# Side chains at a minibinder–acetyltransferase interface

The target is a GNAT superfamily N-acetyltransferase from Burkholderiales.

Target sequence: MQALHITPLGQRLDLLPLLQSWFEAEWPGHYGPDGRGDAAADLRAYAREGALPLGLVALRDGHPCGFAAIKTEPFASHPTLGPWAGAAVVPAALRRQGIGRALLLGLEAQARSLRLPRLFCATATSASLLERCGWQRIDSNASMAIFVKVIGPAS

Starting 68-residue minibinder: MTEEEFYRELWKVPLEEFLDFLKSKGYSVSGKPFSGFAPSDSAMIMSRVKNISEEELIELFEEFLKER

The two are predicted to dock like this:
């Protein structure tokens, strides 16, 4: 088992505790005691197959190495956009090894299967990855950028 | 201001200036943005500040805007 495998979270519910720890470490204010987030609840919601929200896990040699989801909850800064590729995390030691790209391609395939016309993404750190994957920048500020990928027949 | 107004207005300001304002009020602020893709607007900002409620954050942002 030496290649990357992308699998729906719903097929690997055994990974929920690990992924919860990743979420809480990556977004500690949101998922902490003063925040409104509930990482365990979000991950259970991402465990769907064939419907949104859904999450994908990347595995290499049987070991989880990344996560990303398609979510339906809108961003209040851009309330008319959606659905969103989000909640994406790759552990720091595993970055720059193609895992993020594999997750993005997996989300695009899921969006195509669900007949979603487009996906959006907000990122502080991954703009060049998104551009290399054919996503288009549609807004930005000094800290963040918003990207879109056209998936289905939208004219 | 409402939560929706807050996140729309927050998008328009230099975030590091607001974070410096929060430091001046005694809050712990992370020097690095989160990695990956955020799960929400709240995750984007609250991953940078410890021990603050969203209500407090909005009140401080209103104060920040008045002092600019």
């Amino acid at each position: 088992m030496q290649a990357l495998h992308i699998t729906p979270l719903g097929q690997r519910l055994d990974l929920l505790p690990l992924l919860q720890s990743w979420f809480e470490a990556e977004w500690p204010g949101h998922y902490g005691p003063d925040g409104r987030g509930d990482a365990a609840a979000d991950l259970r919601a991402y465990a769907r197959e064939g419907a949104l929200p859904l999450g994908l896990v990347a595995l290499r040699d049987g070991h989880p190495c990344g996560f990303a989801a398609i979510k339906t909850e809108p961003f209040a800064s851009h309330p008319t956009l959606g659905p969103w590729a989000g909640a994406a995390v790759v552990p720091a030691a595993l970055r720059r090894q193609g895992i993020g790209r594999a997750l993005l391609l997996g989300l695009e395939a899921q969006a195509r299967s669900l007949r979603l016309p487009r996906l959006f993404c907000a990122t502080a750190t991954s703009a060049s990855l998104l551009e290399r994957c054919g996503w288009q920048r549609i807004d930005s500020n000094a800290s963040m950028a918003i990207f879109v990928k056209v998936i289905g027949p939208a004219s | 201001m409402t939560e929706e107004e807050f996140y729309r207005e927050l998008w328009k300001v230099p975030l590091e200036e607001f974070l410096d304002f929060l430091k001046s009020k005694g809050y712990s602020v992370s020097g690095k943005p989160f990695s990956g893709f955020a799960p929400s607007d709240s995750a984007m900002i609250m991953s940078r500040v410890k021990n603050i409620s969203e209500e407090e954050l909005i009140e401080l942002f209103e104060e920040f805007l008045k002092e600019r």

All structures and changes in binding described here are computational predictions, not experimental observations.

## The helical contacts

L15A leaves the modelled interface about as good as before. The binder's Leu15, in helix 2, rests against target Ser143, which alanine only grazes, so this packing seems to contribute little. The starting design remains the incumbent.

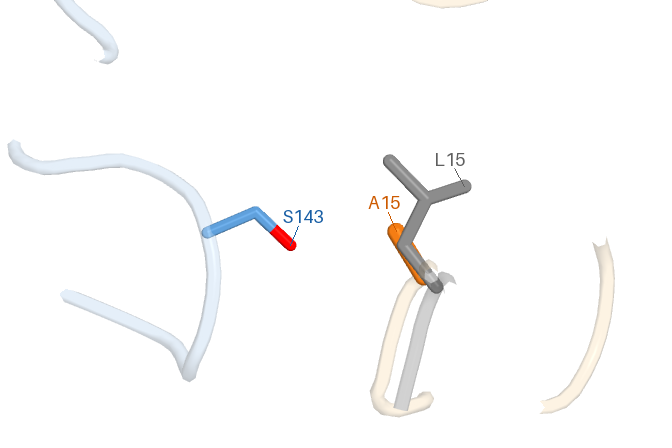
L15A beside target Ser143, with the old side chain gray, the new one orange and target residues blue. Only one of the repeated predictions is pictured each time, with dashes for its possible hydrogen bonds; some don't hold up in repeat predictions, and the text doesn't count them.

Y7L, D41Y and S42E together are disfavored by the calculation. In the incumbent, Tyr7 of helix 1 lies against target Ala76. From helix 3, Asp41 hydrogen-bonds to target Ala76 and Ser77, and Ser42 to target His30. The variant cannot be placed reliably, so its contacts are unknown.

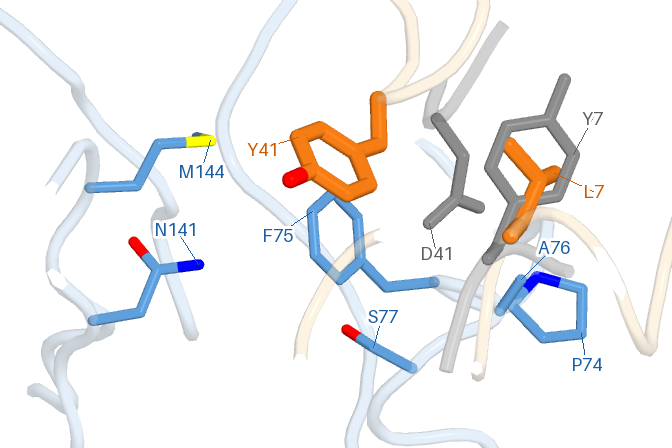
D41Y and Y7L near target Phe75, Ala76 and Ser77.

Combining E4A, S40D and A43Q makes no appreciable difference to the prediction. The binder's new Asp40 gains a hydrogen bond to target His30, while Gln43 keeps alanine's contact with target Trp27 but not with His30. Position 4 stays peripheral. Gains and losses may cancel, and the incumbent stands.

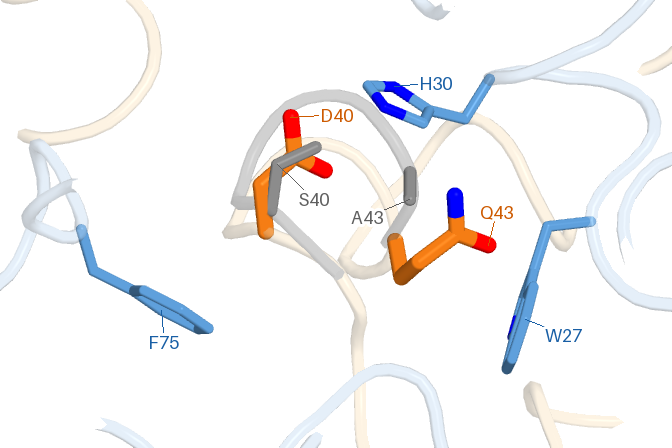
A43Q and S40D with target Trp27, His30 and Phe75.

With W11N, A38M and A43W, the modelled interface deteriorates sharply, and no dependable pose emerges. The binder's Trp11 had spread across target His78, Asp139 to Asn141, Met144 and Ile146, a surface too broad for asparagine to cover. Crowding from the two enlarged alanine positions could also contribute.

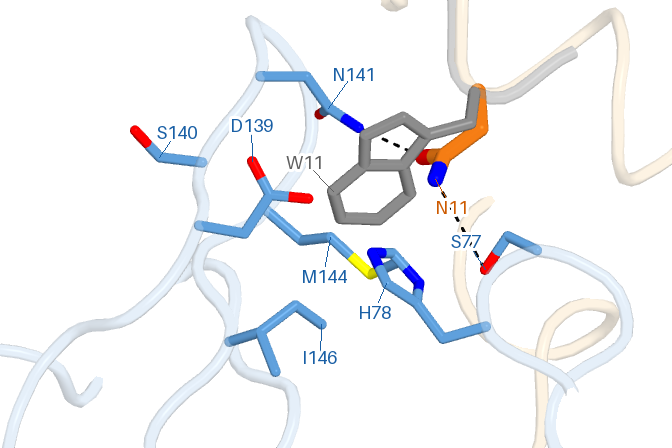
W11N among target His78, Asp139, Asn141, Met144 and Ile146.

The calculation disfavors R8I, D41F and I52N. The binder's Ile8 keeps arginine's contact with target Ser77, and position 52 loses only a marginal touch. Phe41 packs against target Phe75, Ser77 and Met144, but its ring cannot make aspartate's hydrogen bonds. The bond from binder Ser42 to target His30 also disappears, so lost polar contacts are a plausible cost.

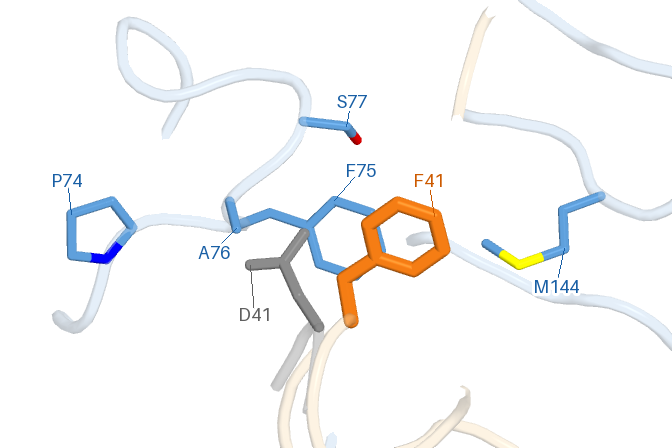
D41F beside target Phe75, Ser77 and Met144.

Y7K, A43S and E54N also make the modelled interface deteriorate. The binder's Lys7 still meets target Ala76, and Asn54 settles against target Arg36. Ser43, however, gives up alanine's packing on target Trp27 and His30, perhaps because a hydroxyl suits those rings less well than a methyl group.

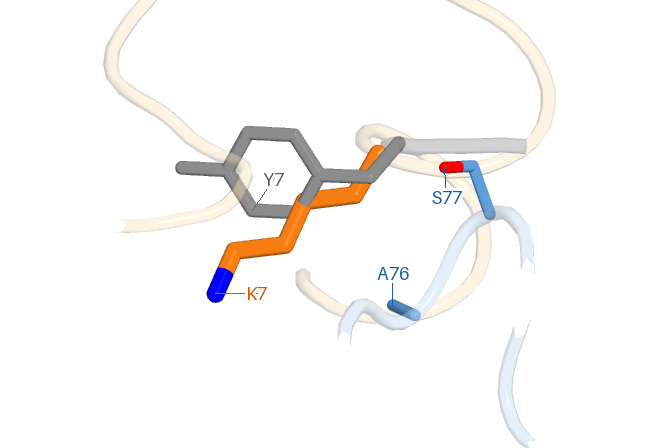
Y7K near target Ala76 and Ser77.

## The central loop and its neighbors

P39V, D41N and S42Y are favored by the calculation, and this variant becomes the incumbent. The binder shifts on the target. Its Val39 abandons proline's contacts with target Trp27, Tyr31, Lys71 and Ala87, and Asn41 trades aspartate's hydrogen bonds for packing on target Met144. Tyr42 keeps a hydrogen bond to target His30 and adds packing against it. The gain may belong to the new pose as a whole.

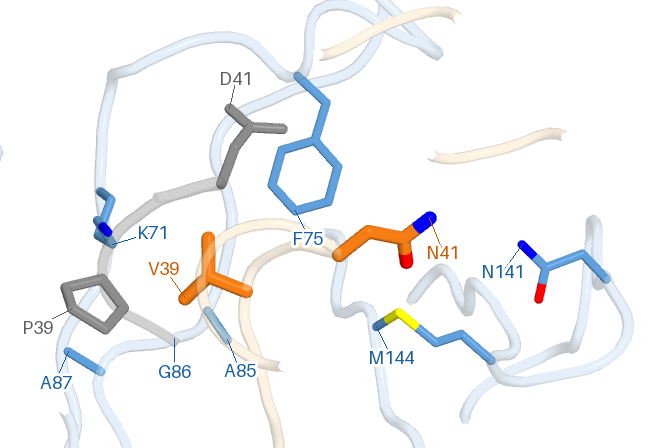
P39V and D41N near target Lys71, Phe75, Ala87 and Met144, with the old binder laid onto the new pose.

E4Q, A43I and E54S are strongly disfavored by the calculation. The binder's Gln4 remains peripheral, and Ile43 touches target Trp27 as alanine did. Ser54, in helix 4, loses glutamate's salt bridge and most of its contact with target Arg36. That loss may matter, as may the branched bulk at 43, but their effects cannot be separated.

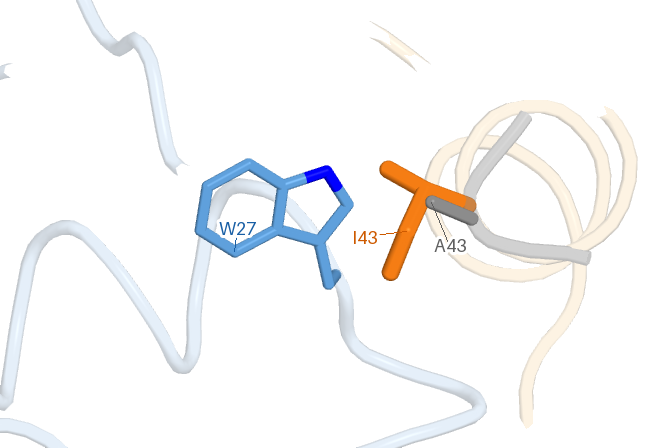
A43I against target Trp27.

The modelled interface improves with F34P alone, which is carried forward. The binder's Phe34 had offered a backbone hydrogen bond to target Arg95, whereas proline packs against target Thr125. Nearby, binder Val39 gains contact with target Thr123 and Ala124. Proline restricts backbone rotation and may hold the loop in a shape that fits this segment.

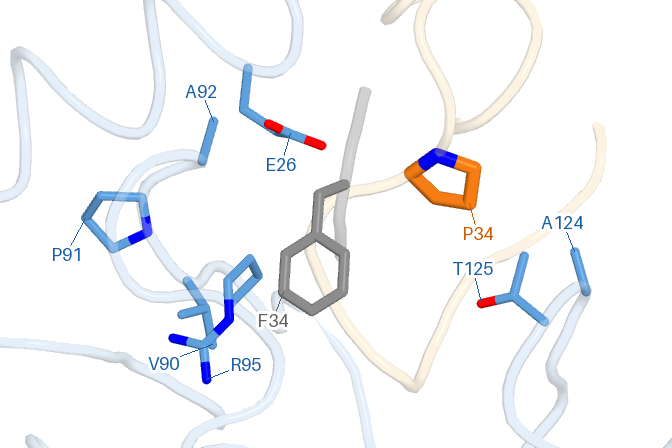
F34P near target Arg95, Ala124 and Thr125.

For E4L, F37N and M46N, the modelled interface deteriorates greatly, leaving no trustworthy pose. In the incumbent, Phe37 occupies a hydrophobic pocket formed by target Ala68, Ala88, Gly100, Leu103, Leu104, Leu107 and Cys121. A small polar amide is a poor match for that pocket and is the likeliest cause. The binder's Met46, which packed on target Gly29 and His30, is also replaced, while Glu4 had little contact to lose.

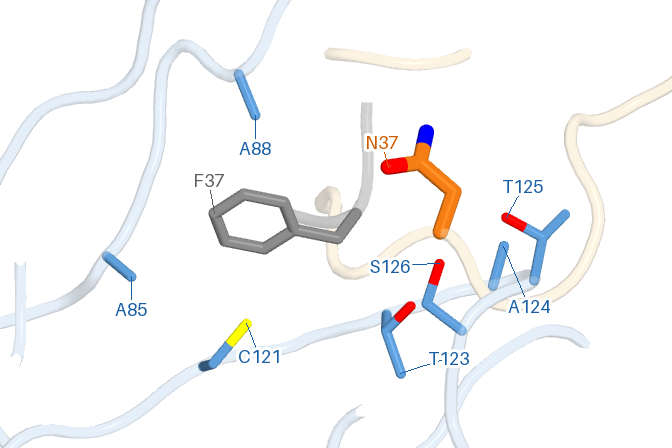
F37N near target Ala88, Cys121 and Thr123, with the variant laid onto the earlier design's pose.

A38V, Y42F and I52S are disfavored by the calculation. The pose shifts, and binder Val38 meets target Phe75, Ala122, Thr123 and Met144 instead of Ala85 and Gly86. Ser52 makes no lasting contact. Lacking tyrosine's hydroxyl, binder Phe42 loses the hydrogen bond to target His30, and binder Lys32 lets go of the backbone of target Ala25 and Glu26. The new contacts apparently fail to compensate.

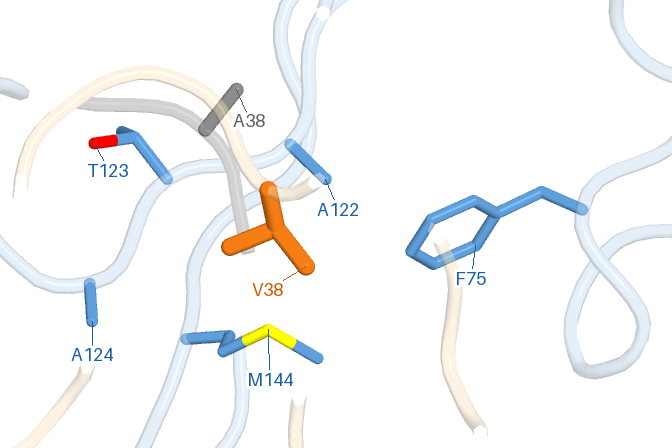
A38V among target Phe75, Ala122, Thr123 and Met144, with the old binder laid onto the new pose.

V39N, S53T and E54L improve the modelled interface, giving a new incumbent. The binder's Asn39 retains valine's backbone pairing with target Ala122 and packing on Thr123 and Ala124, and its amide adds a hydrogen bond to the Ala124 backbone. This could explain the gain, though no variant isolates it. Binder Thr53 only brushes target Asp34. Leu54 packs on target Arg36 without a salt bridge, showing that the charge pair is not essential here.

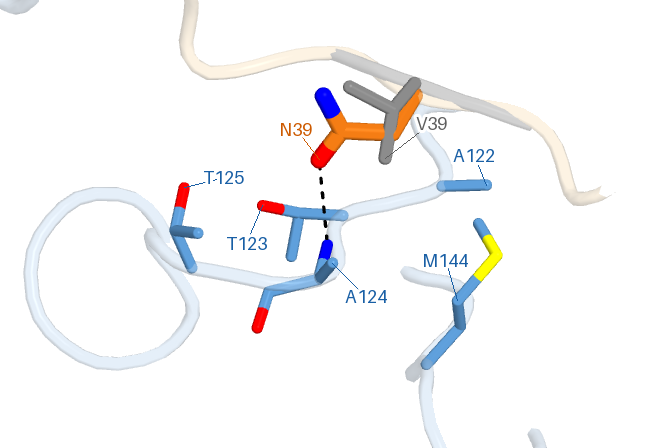
V39N alongside target Ala122, Thr123 and Ala124.

## The aromatic contacts and the loop backbone

The calculation heavily disfavors W11F, N39P and L54E. The binder's Phe11 keeps all of tryptophan's partners, but Pro39 loses its hold on target Ala122 to Ala124. Proline lacks both a backbone NH and asparagine's amide. The pose shifts, and binder Glu54 no longer engages target Arg36. Both Pro39 and Glu54 were present at the start, a reminder that a residue's value can depend on its surroundings.

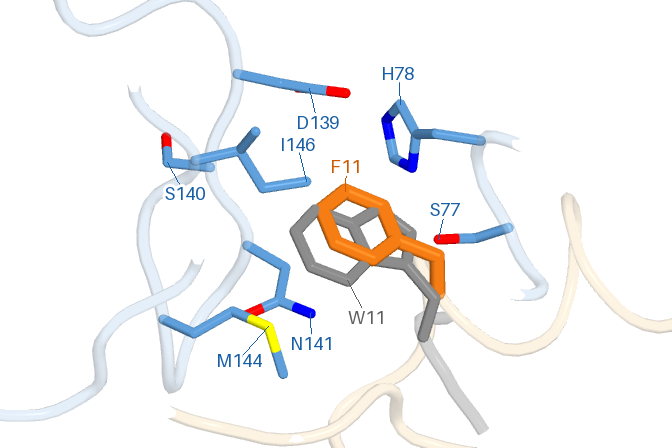
W11F among target His78, Asn141, Met144 and Ile146.

With E4R, K32T and G36A, the modelled interface deteriorates. The binder's Arg4 stays marginal, and Ala36 gains packing on target Ala88 and Val89. Thr32 loses lysine's hydrogen bonds to the backbone of target Ala25 and Glu26, presumably for lack of reach. Replacing glycine may also restrict the loop unfavorably.

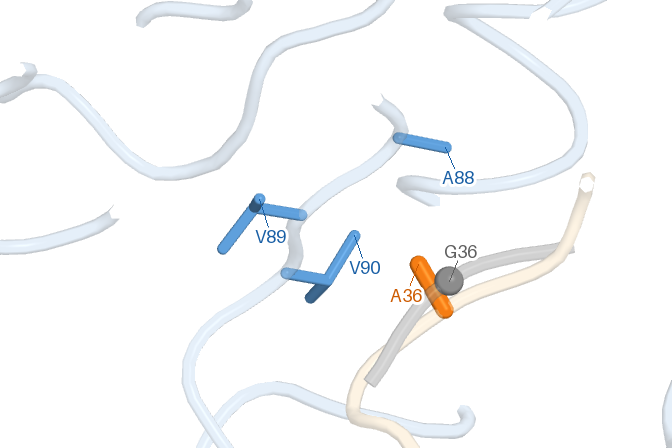
G36A beside target Ala88, Val89 and Val90.

F37I, A43V and K50R are strongly disfavored by the calculation. Of the target's pocket residues, binder Ile37 retains only Leu104, while also touching Ser126. Hydrophobicity alone seems insufficient without the ring's size and shape. Binder Val43 packs on target Trp27 and Arg50 keeps lysine's contact with target Pro28, but the hydrogen bonds from binder Lys32 are lost.

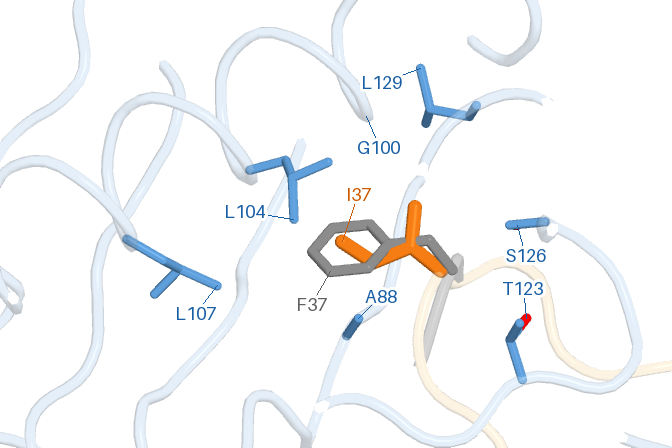
F37I near target Ala88, Leu104, Leu107 and Ser126.

## The N-terminal helices

R8K leaves the modelled interface essentially unchanged, and the incumbent is kept. The binder's Lys8 retains arginine's contact with target Ala76 but not Ser77, suggesting that either long, basic side chain serves here.

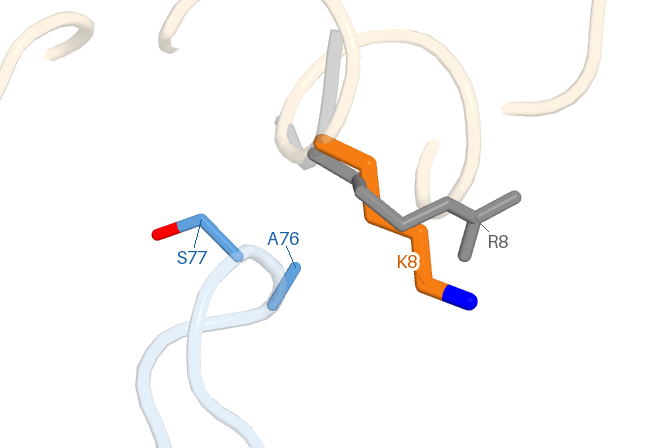
R8K next to target Ala76 and Ser77.

L15K is disfavored by the calculation. Both leucine and lysine at this binder position merely graze target Ser143, so the local contacts do not explain the result. Elsewhere, binder Phe37 loses contact with target Leu107, hinting at an indirect effect.

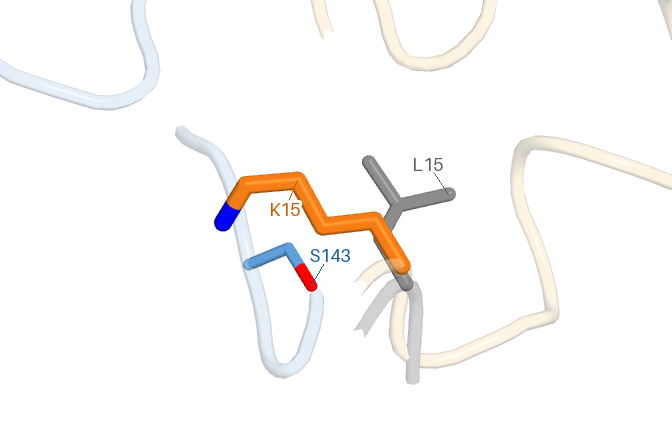
L15K beside target Ser143.

## What the target asks of a binder

The best design carries F34P, P39N, D41N, S42Y, S53T and E54L. The calculation favors it greatly over the start and models its interface with confidence.

Final sequence: MTEEEFYRELWKVPLEEFLDFLKSKGYSVSGKPPSGFANSNYAMIMSRVKNITLEELIELFEEFLKER

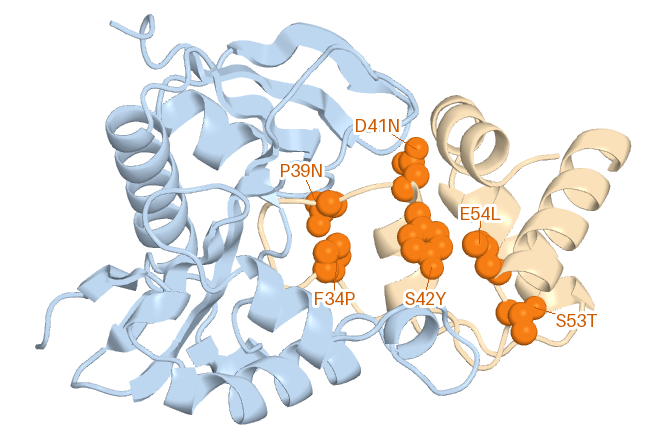
The final complex, with the target pale blue, the binder pale orange and side chains that differ from the start as orange spheres.

The predictions favor a binder held by its central loop. Phe37 fills the target pocket around Leu104, Pro34 rests on target Thr125, and Asn39 hydrogen-bonds along target Ala122 to Ala124. Binder Lys32 and Ser35 secure target Glu26. On the flanks, the favored design places a large aromatic, Trp11, near target His78 and Ile146, a ring with a hydroxyl, Tyr42, at target His30, and Leu54 against target Arg36.

The calculation argues against lysine at binder position 15. Less certainly, because these substitutions came in groups, it disfavors smaller side chains at 37, asparagine at 11, threonine at 32, aromatics at 41, branched residues at 43, enlarging Gly36 or Ala38, and restoring proline at 39 in the shifted pose. Across these variants, it tends to reward a filled pocket and hydrogen bonds to the target's backbone more than added bulk.